# Tuning a minibinder against bacterial lumazine synthase

The target was bacterial 6,7-dimethyl-8-ribityllumazine synthase.

Target sequence: MDQVSQINLPASRIAFIKAGWHGEIVTQCYDACRARFNENPDIAVEVTAFDVPGALEIPLMAQDLIETGQYDAVIASALIVDGGIYRHDFVSTAVIDGMMRVQLDTGVPIFSAVLTPHHFQESDAHRNFFHDHFKIKGREVADACAAMLQIRRTVVRAA

Starting binder: SMTLIIFTRGDKMFIHIKRGERIVREIIRDLALLSEEEIDKLMRKLERILTGIVPSVEDLLKEIKRVVQRMAKDFADYVERLNQ

A model of the two together, with the target as the first chain:
Amino acid sequence: MDQVSQINLPASRIAFIKAGWHGEIVTQCYDACRARFNENPDIAVEVTAFDVPGALEIPLMAQDLIETGQYDAVIASALIVDGGIYRHDFVSTAVIDGMMRVQLDTGVPIFSAVLTPHHFQESDAHRNFFHDHFKIKGREVADACAAMLQIRRTVVRAA
Amino acid sequence: SMTLIIFTRGDKMFIHIKRGERIVREIIRDLALLSEEEIDKLMRKLERILTGIVPSVEDLLKEIKRVVQRMAKDFADYVERLNQ
Repeated sequence: MDQVSQINLPASRIAFIKAGWHGEIVTQCYDACRARFNENPDIAVEVTAFDVPGALEIPLMAQDLIETGQYDAVIASALIVDGGIYRHDFVSTAVIDGMMRVQLDTGVPIFSAVLTPHHFQESDAHRNFFHDHFKIKGREVADACAAMLQIRRTVVRAA
Repeated sequence: SMTLIIFTRGDKMFIHIKRGERIVREIIRDLALLSEEEIDKLMRKLERILTGIVPSVEDLLKEIKRVVQRMAKDFADYVERLNQ
């Protein structure tokens, strides 16, 4: 009389937007974020990655993905550095403000792992530092995303 | 990906919530003791566990309850046949 029934659990669908500048560093955030979701026993998550050329493309890509109705949250990651041509602070402000507007206008949360260091040099020491730091940001943003999805399910929707 | 597996072994029913091959939660119940009241208590426990795990629990809980009810009935029928 032994019986077995298997049920696939529905998952929260997360869009992860990755900017292409310093993509080897930004990919550390993505990999760490996926690993952290996989470690978390308290939430079922499916992550889909989307590449954009640069950080300025993040807010519109987030809006487009949210408007498909296919995603419960968005995570965005980029490294915005002073390249000498654009004002670093203008780019950083535009990206962060754009993401904030999109999430408030749509009601879909957007979690930022967009780093905007004032002093980035193309050296092995700086690349290694940000390589490791983006792993930390990946874990942090995964935990923030999981927590907010759970809070909204138990506090906001249950009310 | 996560799955929920319900299986019977002898007079016991097991519910595993798994990520890949890793069991993240285990619930065990005696099939002989699974009255409708006990099944409803189990569904409330599963609701508490699953609410944080999945986006929506309502259809999932209905499916789980149907499977559990089937297993409890099949066990009762098996025991009855042994007593004939």

All structures and outcomes here were computed from predicted models of the interface, not measured.

## Round 1: I5→V, F7→L, R19→Q

In the binder's first strand, I5 lay against target Q6 and F7 against target V4. R19, in the second strand, hydrogen-bonded to the backbone of target F37, N38, N40 and I43.

The variant ranked far lower, so the starting design remained the baseline. No reliable binding mode emerged. Glutamine is shorter than arginine and uncharged, so it may have served that backbone poorly, but the three changes could not be separated.

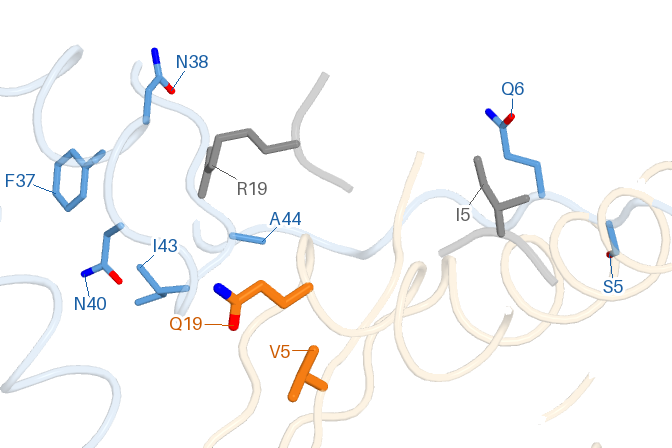
R19→Q and I5→V on the earlier pose near target Q6, F37, N38, N40 and I43, with old side chains gray, new ones orange and target residues blue. Dashes in these pictures mark polar contacts in a single prediction; the discussion ignores those that don't recur across predictions.

## Round 2: I53→M, L60→Q

Binder I53, in the first helix, touched target D42 and I43 and shared a backbone hydrogen bond with target A44. L60, in the second helix, rested on target L9.

This pair ranked higher and became the baseline. M53 kept the isoleucine's contacts, while Q60 spread across target I7, L9 and P10. Binder L4 and I64 also reached target I7, although binder G52 lost its bond to target Q150. Fuller coverage around target I7 may have helped, but neither change was isolated here.

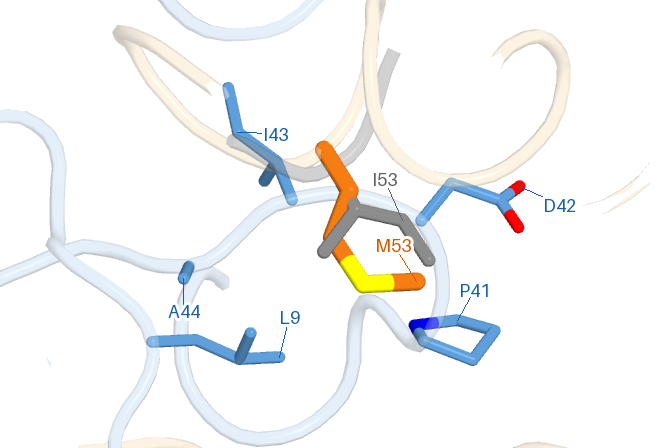
I53→M beside target D42, I43 and A44.

## Round 3: G52→P

In the baseline, binder G52 of the first helix made a backbone hydrogen bond to target R153.

Proline ranked higher and was carried forward. It kept that bond and set its ring against target Q150 and T154. New hydrogen bonds also ran from binder R22 to the backbone of target E39, and from the backbone of binder P55 to target R157. The ring probably filled space that glycine left empty while stiffening the local backbone.

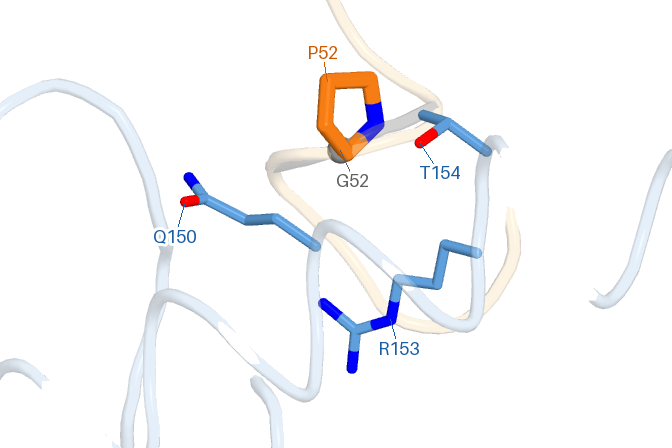
G52→P with target Q150, R153 and T154.

## Round 4: M53→I

Binder M53 sat against target D42 and I43, its backbone bonded to target A44.

Restoring isoleucine ranked lower, and methionine stayed. The contacts at 53 were unchanged, but binder M2 lost touch with target I43 and binder G10 lost its bond to target D2. A flexible, unbranched side chain may fit better here than a β-branched one, which suggests M53 contributed in round 2.

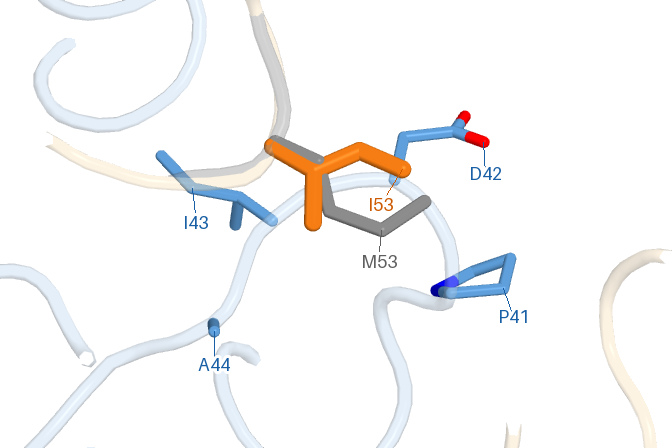
M53→I next to target P41, D42, I43 and A44.

## Round 5: F7→P, M53→I

Binder F7 covered target V4, and binder M53 met target D42, I43 and A44.

The result ranked far lower and was dropped. The binder could not be placed with confidence. Since M53→I alone had preserved the binding mode, suspicion fell on the proline in the first strand.

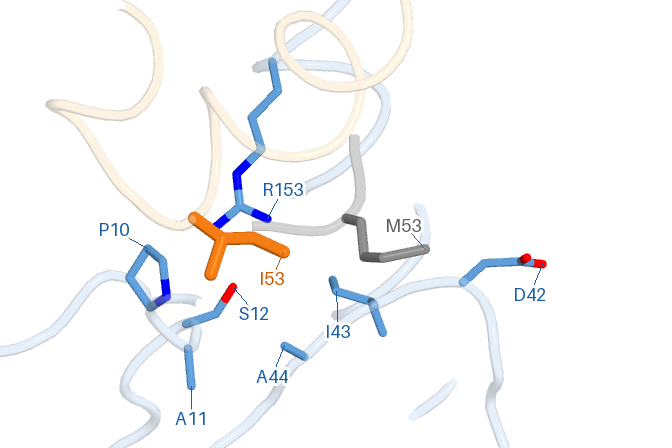
M53→I on the earlier pose, near target D42, I43 and A44.

## Round 6: T3→S, F7→P

Both positions lay in the binder's first strand, with T3 touching target Q6 and N8, and F7 touching target V4.

Together they ranked far lower, leaving the baseline as it was. The predicted placement was again unreliable. Serine only removes a methyl group, so the proline shared with round 5 looked the likelier cause.

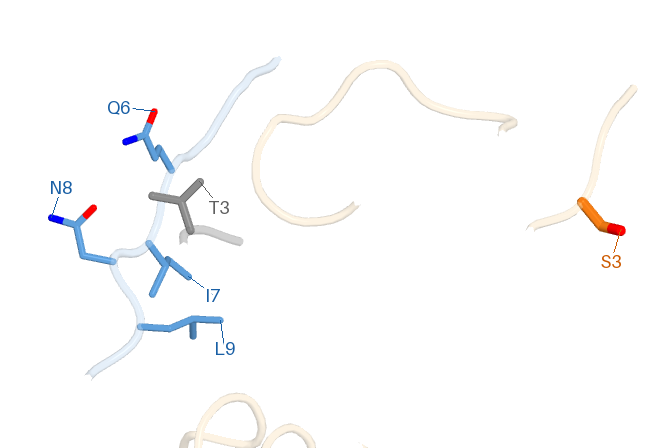
T3→S on the earlier pose, alongside target Q6, I7, N8 and L9.

## Round 7: F7→P, R19→K, V57→T

Binder F7 contacted target V4, and binder R19 bonded to the backbone of target F37, N38, N40 and I43. V57, in a binder loop, had no consistent partner on the target.

This combination ranked far lower and was discarded. With no trustworthy complex and F7→P present again, it revealed little about the lysine or threonine.

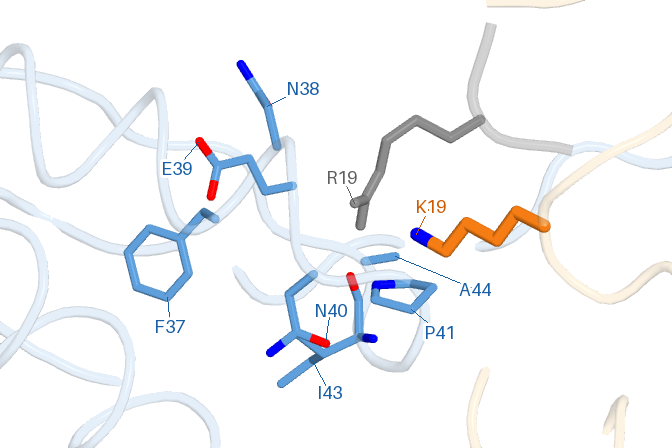
R19→K on the earlier pose, facing target F37, N38, N40 and I43.

## Round 8: I5→V

Binder I5, in the first strand, leaned on target Q6.

Valine ranked about level with the baseline and was not adopted. It still reached target Q6, although binder R22 lost its bond to target E39. Both residues are β-branched and suit strands, so isoleucine's extra carbon seemed dispensable.

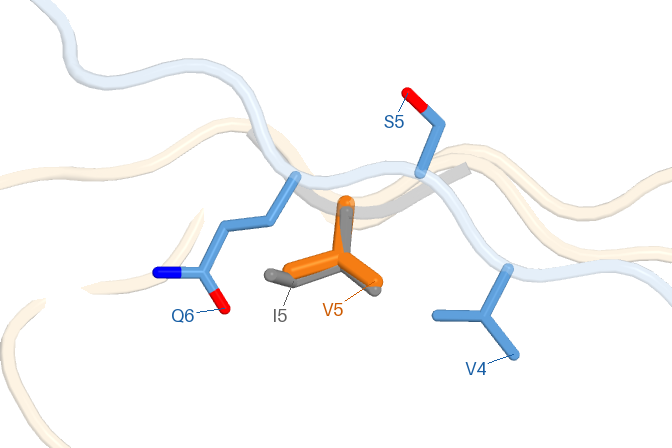
I5→V with target V4, S5 and Q6.

## Round 9: F7→P

Binder F7 lay over target V4, between binder I6 and T8, whose backbones paired with target S5 and Q3.

On its own, proline ranked far lower and was rejected. No convincing binding mode remained. Proline lacks a backbone NH and fits poorly within a β-strand, so it probably distorted the segment that pairs with the target. This change alone could account for rounds 5 to 7.

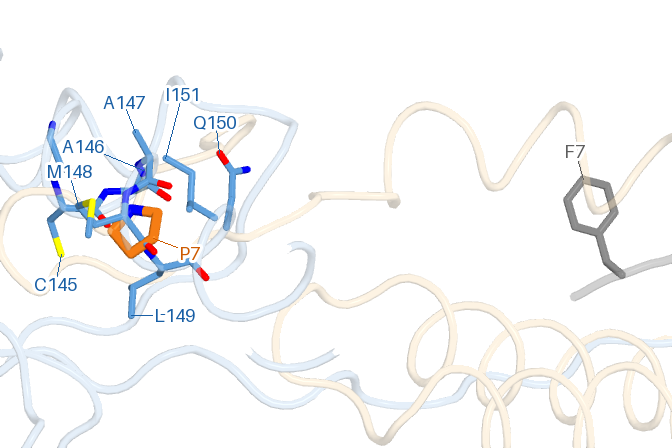
F7→P on the earlier pose, with target residues A144 to I151 drawn.

## Round 10: R22→L

Binder R22, in the third strand, hydrogen-bonded to the backbone of target E39.

The leucine variant ranked far lower, so arginine stayed. Its position on the target was uncertain. Leucine's side chain cannot donate hydrogen bonds, yet round 8 had lost the same bond without penalty. Arginine's charge or general polarity may therefore matter more than that particular bond.

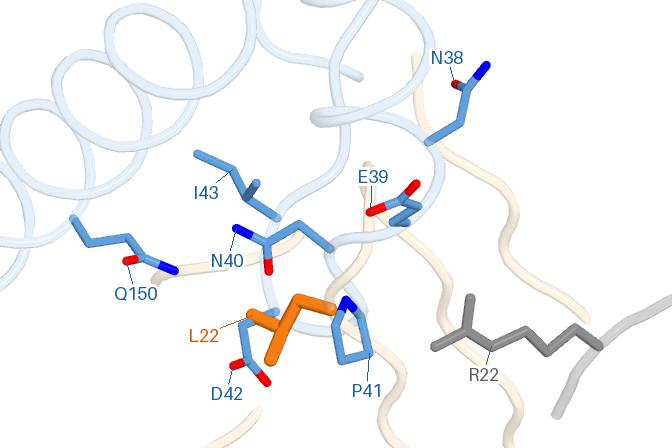
R22→L on the earlier pose, near target N38, E39 and N40.

## Round 11: F7→M, V24→A

Binder F7 touched target V4, while V24, in the binder's third strand, rested against target P41.

The pair ranked far lower and was not kept. The models gave no dependable complex. Alanine may have been too small to cover target P41, or methionine may have replaced the aromatic ring poorly; this round could not distinguish them.

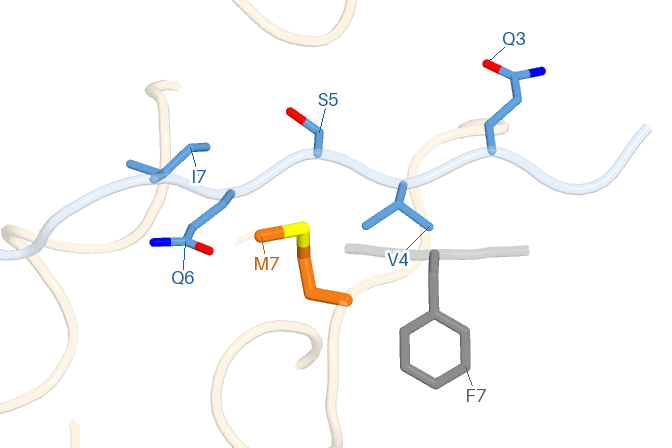
F7→M on the earlier pose, beside target Q3, V4 and S5.

## Round 12: P52→I

Binder P52 nestled against target Q150 and T154, with a backbone bond to target R153.

Isoleucine ranked lower, and proline was retained. I52 still touched target Q150 and made backbone bonds to target Q150 and R153, but it lost target T154. Binder M2 left target I43, and binder R22 switched from target E39 to N38. Proline's compact, rigid shape seemed to count for more than greater bulk or an added hydrogen bond.

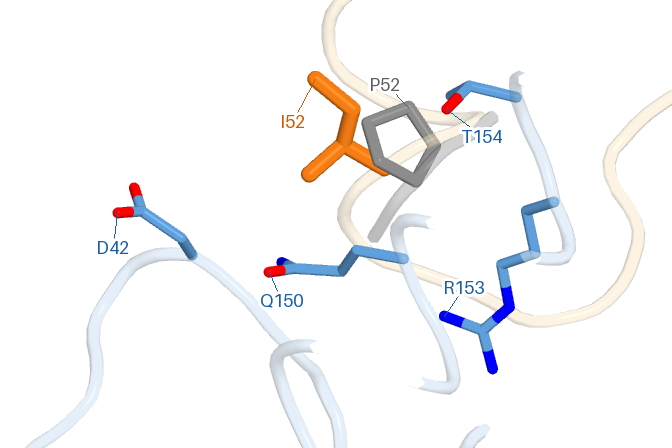
P52→I among target D42, Q150, R153 and T154.

## Round 13: T3→S, I5→V, R19→K

Binder T3 touched target Q6 and N8, and binder I5 touched target Q6. Binder R19 bonded to the backbone of target F37, N38, N40 and I43.

The trio ranked higher and became the new baseline. S3 and V5 both met target Q6, but the contact with target N8 went, as did that between binder M53 and target I43. K19 bonded to the backbone of target F37, N40 and I43 and still lay against target N38.

These slimmer contacts did not explain the gain. Lysine's ammonium group plausibly suits the backbone carbonyls where this target helix ends. Since I5→V alone had been neutral, S3, K19 or the combination was probably responsible.

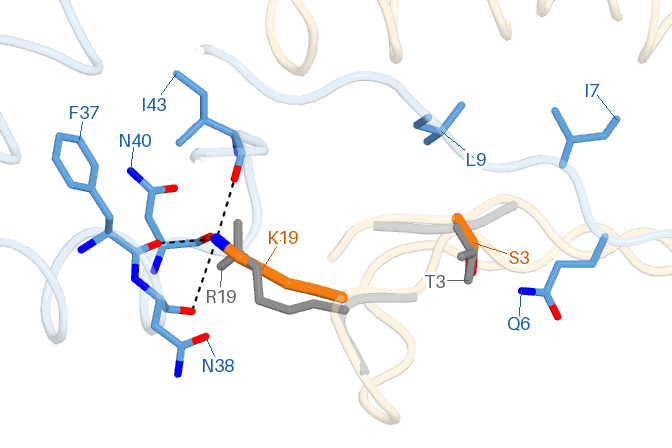
R19→K and T3→S with target Q6, F37, N38, N40 and I43.

## Round 14: M2→V, T8→N, K19→V

Binder M2 paired its backbone with target L9 and touched target L9 and A44. Binder T8 hydrogen-bonded to the backbone of target M1 and Q3, and binder K19 to that of target F37, N40 and I43.

This set ranked far lower and was abandoned. The binder shifted: V2 only grazed target R157, N8 only brushed target I151, and V19 had no lasting contact. Binder L4, R22 and P52 also lost contacts. Altering both ends of the paired strand along with the lysine probably removed too much anchoring, though no single change could be blamed.

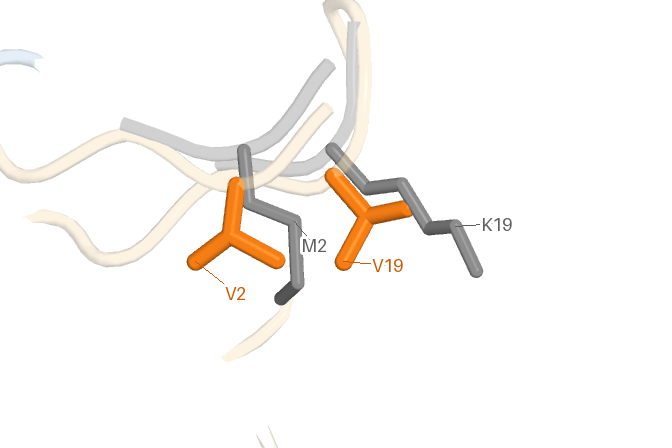
M2→V and K19→V, with the old binder laid onto the new pose and no target residue near enough to draw.

## Round 15: F7→M, S56→A, F75→I

Binder F7 lay on target V4. S56, in a binder loop, skimmed target P10, and F75, in the second helix, made only glancing contact with target M1.

The ranking was essentially unchanged, and the baseline stood. M7 kept target V4, A56 remained marginal, I75 settled against target M1, and binder R70 gained a hydrogen bond to target Q3. Position 7 apparently did not need an aromatic ring in this setting. That pointed toward V24→A in round 11, although the backgrounds differed.

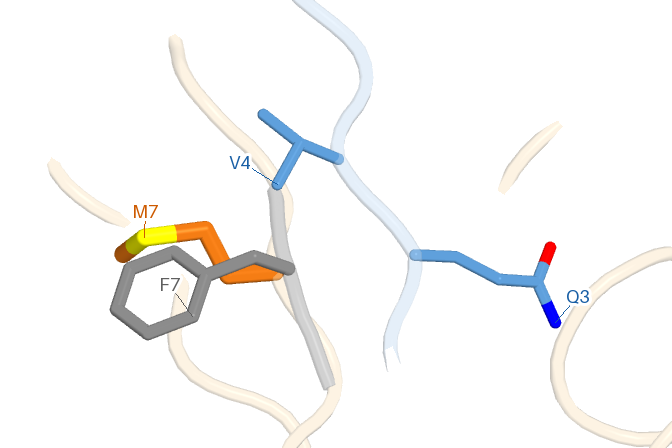
F7→M beside target Q3 and V4.

## Round 16: P55→E, E63→Q

Binder P55, in a loop, touched target P10, A11, S12 and R153, with a backbone bond to target R157. E63, in the binder's second helix, lay against target I7.

These changes ranked lower and were left out. E55 formed salt bridges with target R153 and R157 and a backbone bond with target P10, but it lost target A11 and S12 and approached the negatively charged target D72. Q63 kept target I7, while binder Y78 lost target M1. Charge repulsion and a looser loop may have outweighed the salt bridges, though E63→Q could also have contributed.

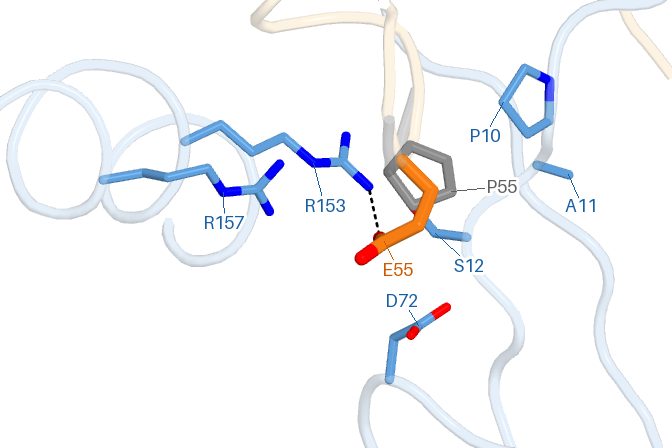
P55→E surrounded by target P10, A11, S12, D72, R153 and R157.

## Round 17: K19→L

Binder K19 donated hydrogen bonds to the backbone of target F37, N40 and I43 and rested on target N38.

Leucine ranked far lower, so lysine stayed. No credible placement was found. A hydrocarbon side chain cannot satisfy backbone carbonyls, so this site likely needs a long, positively charged donor. That reading also fits the variants carrying glutamine or valine here.

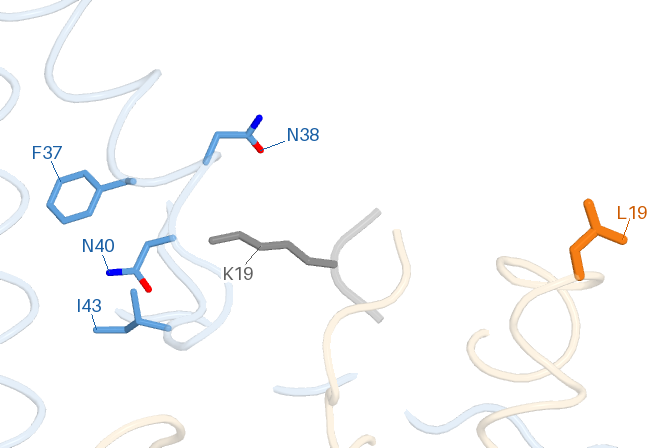
K19→L on the earlier pose, facing target F37, N38, N40 and I43.

## What the predictions favor

The best design came from round 13 and carried T3→S, I5→V, R19→K, G52→P, I53→M and L60→Q. It ranked far higher than the start, with a confidently predicted interface.

Final binder: SMSLVIFTRGDKMFIHIKKGERIVREIIRDLALLSEEEIDKLMRKLERILTPMVPSVEDQLKEIKRVVQRMAKDFADYVERLNQ

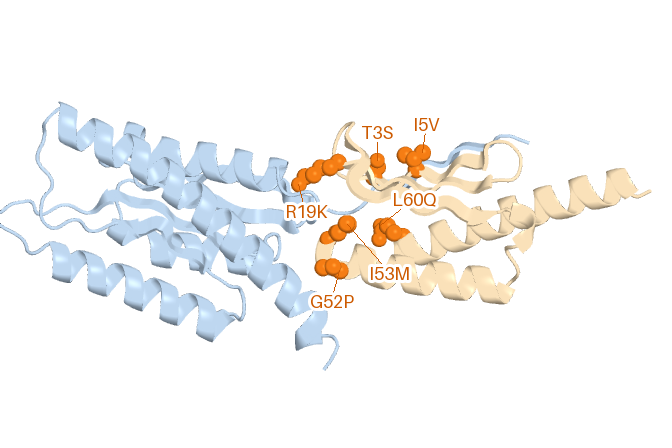
The final complex, with the target pale blue, the binder pale orange and side chains that differ from the start as orange spheres.

The predictions favor an unbroken first strand, with binder M2, L4, I6 and T8 pairing with target L9, I7, S5 and Q3. Binder position 5 accepts valine or isoleucine, and position 7 suits phenylalanine or probably methionine, but not proline. The binder's second helix covers the same target stretch, with Q60, E63 and I64 around target I7.

Against the target backbone from F37 to I43, the models prefer lysine or arginine at binder 19 and arginine at 22; leucine at either position left no reliable complex. Valine at binder 24, over target P41, is best kept, although that evidence is indirect.

They also favor compact proline at binder 52 against target Q150 and T154, and flexible methionine at 53 beside target D42, with isoleucine ranking lower at both. More tentatively, they favor keeping proline at binder 55 and avoiding an acidic side chain there, close to target D72.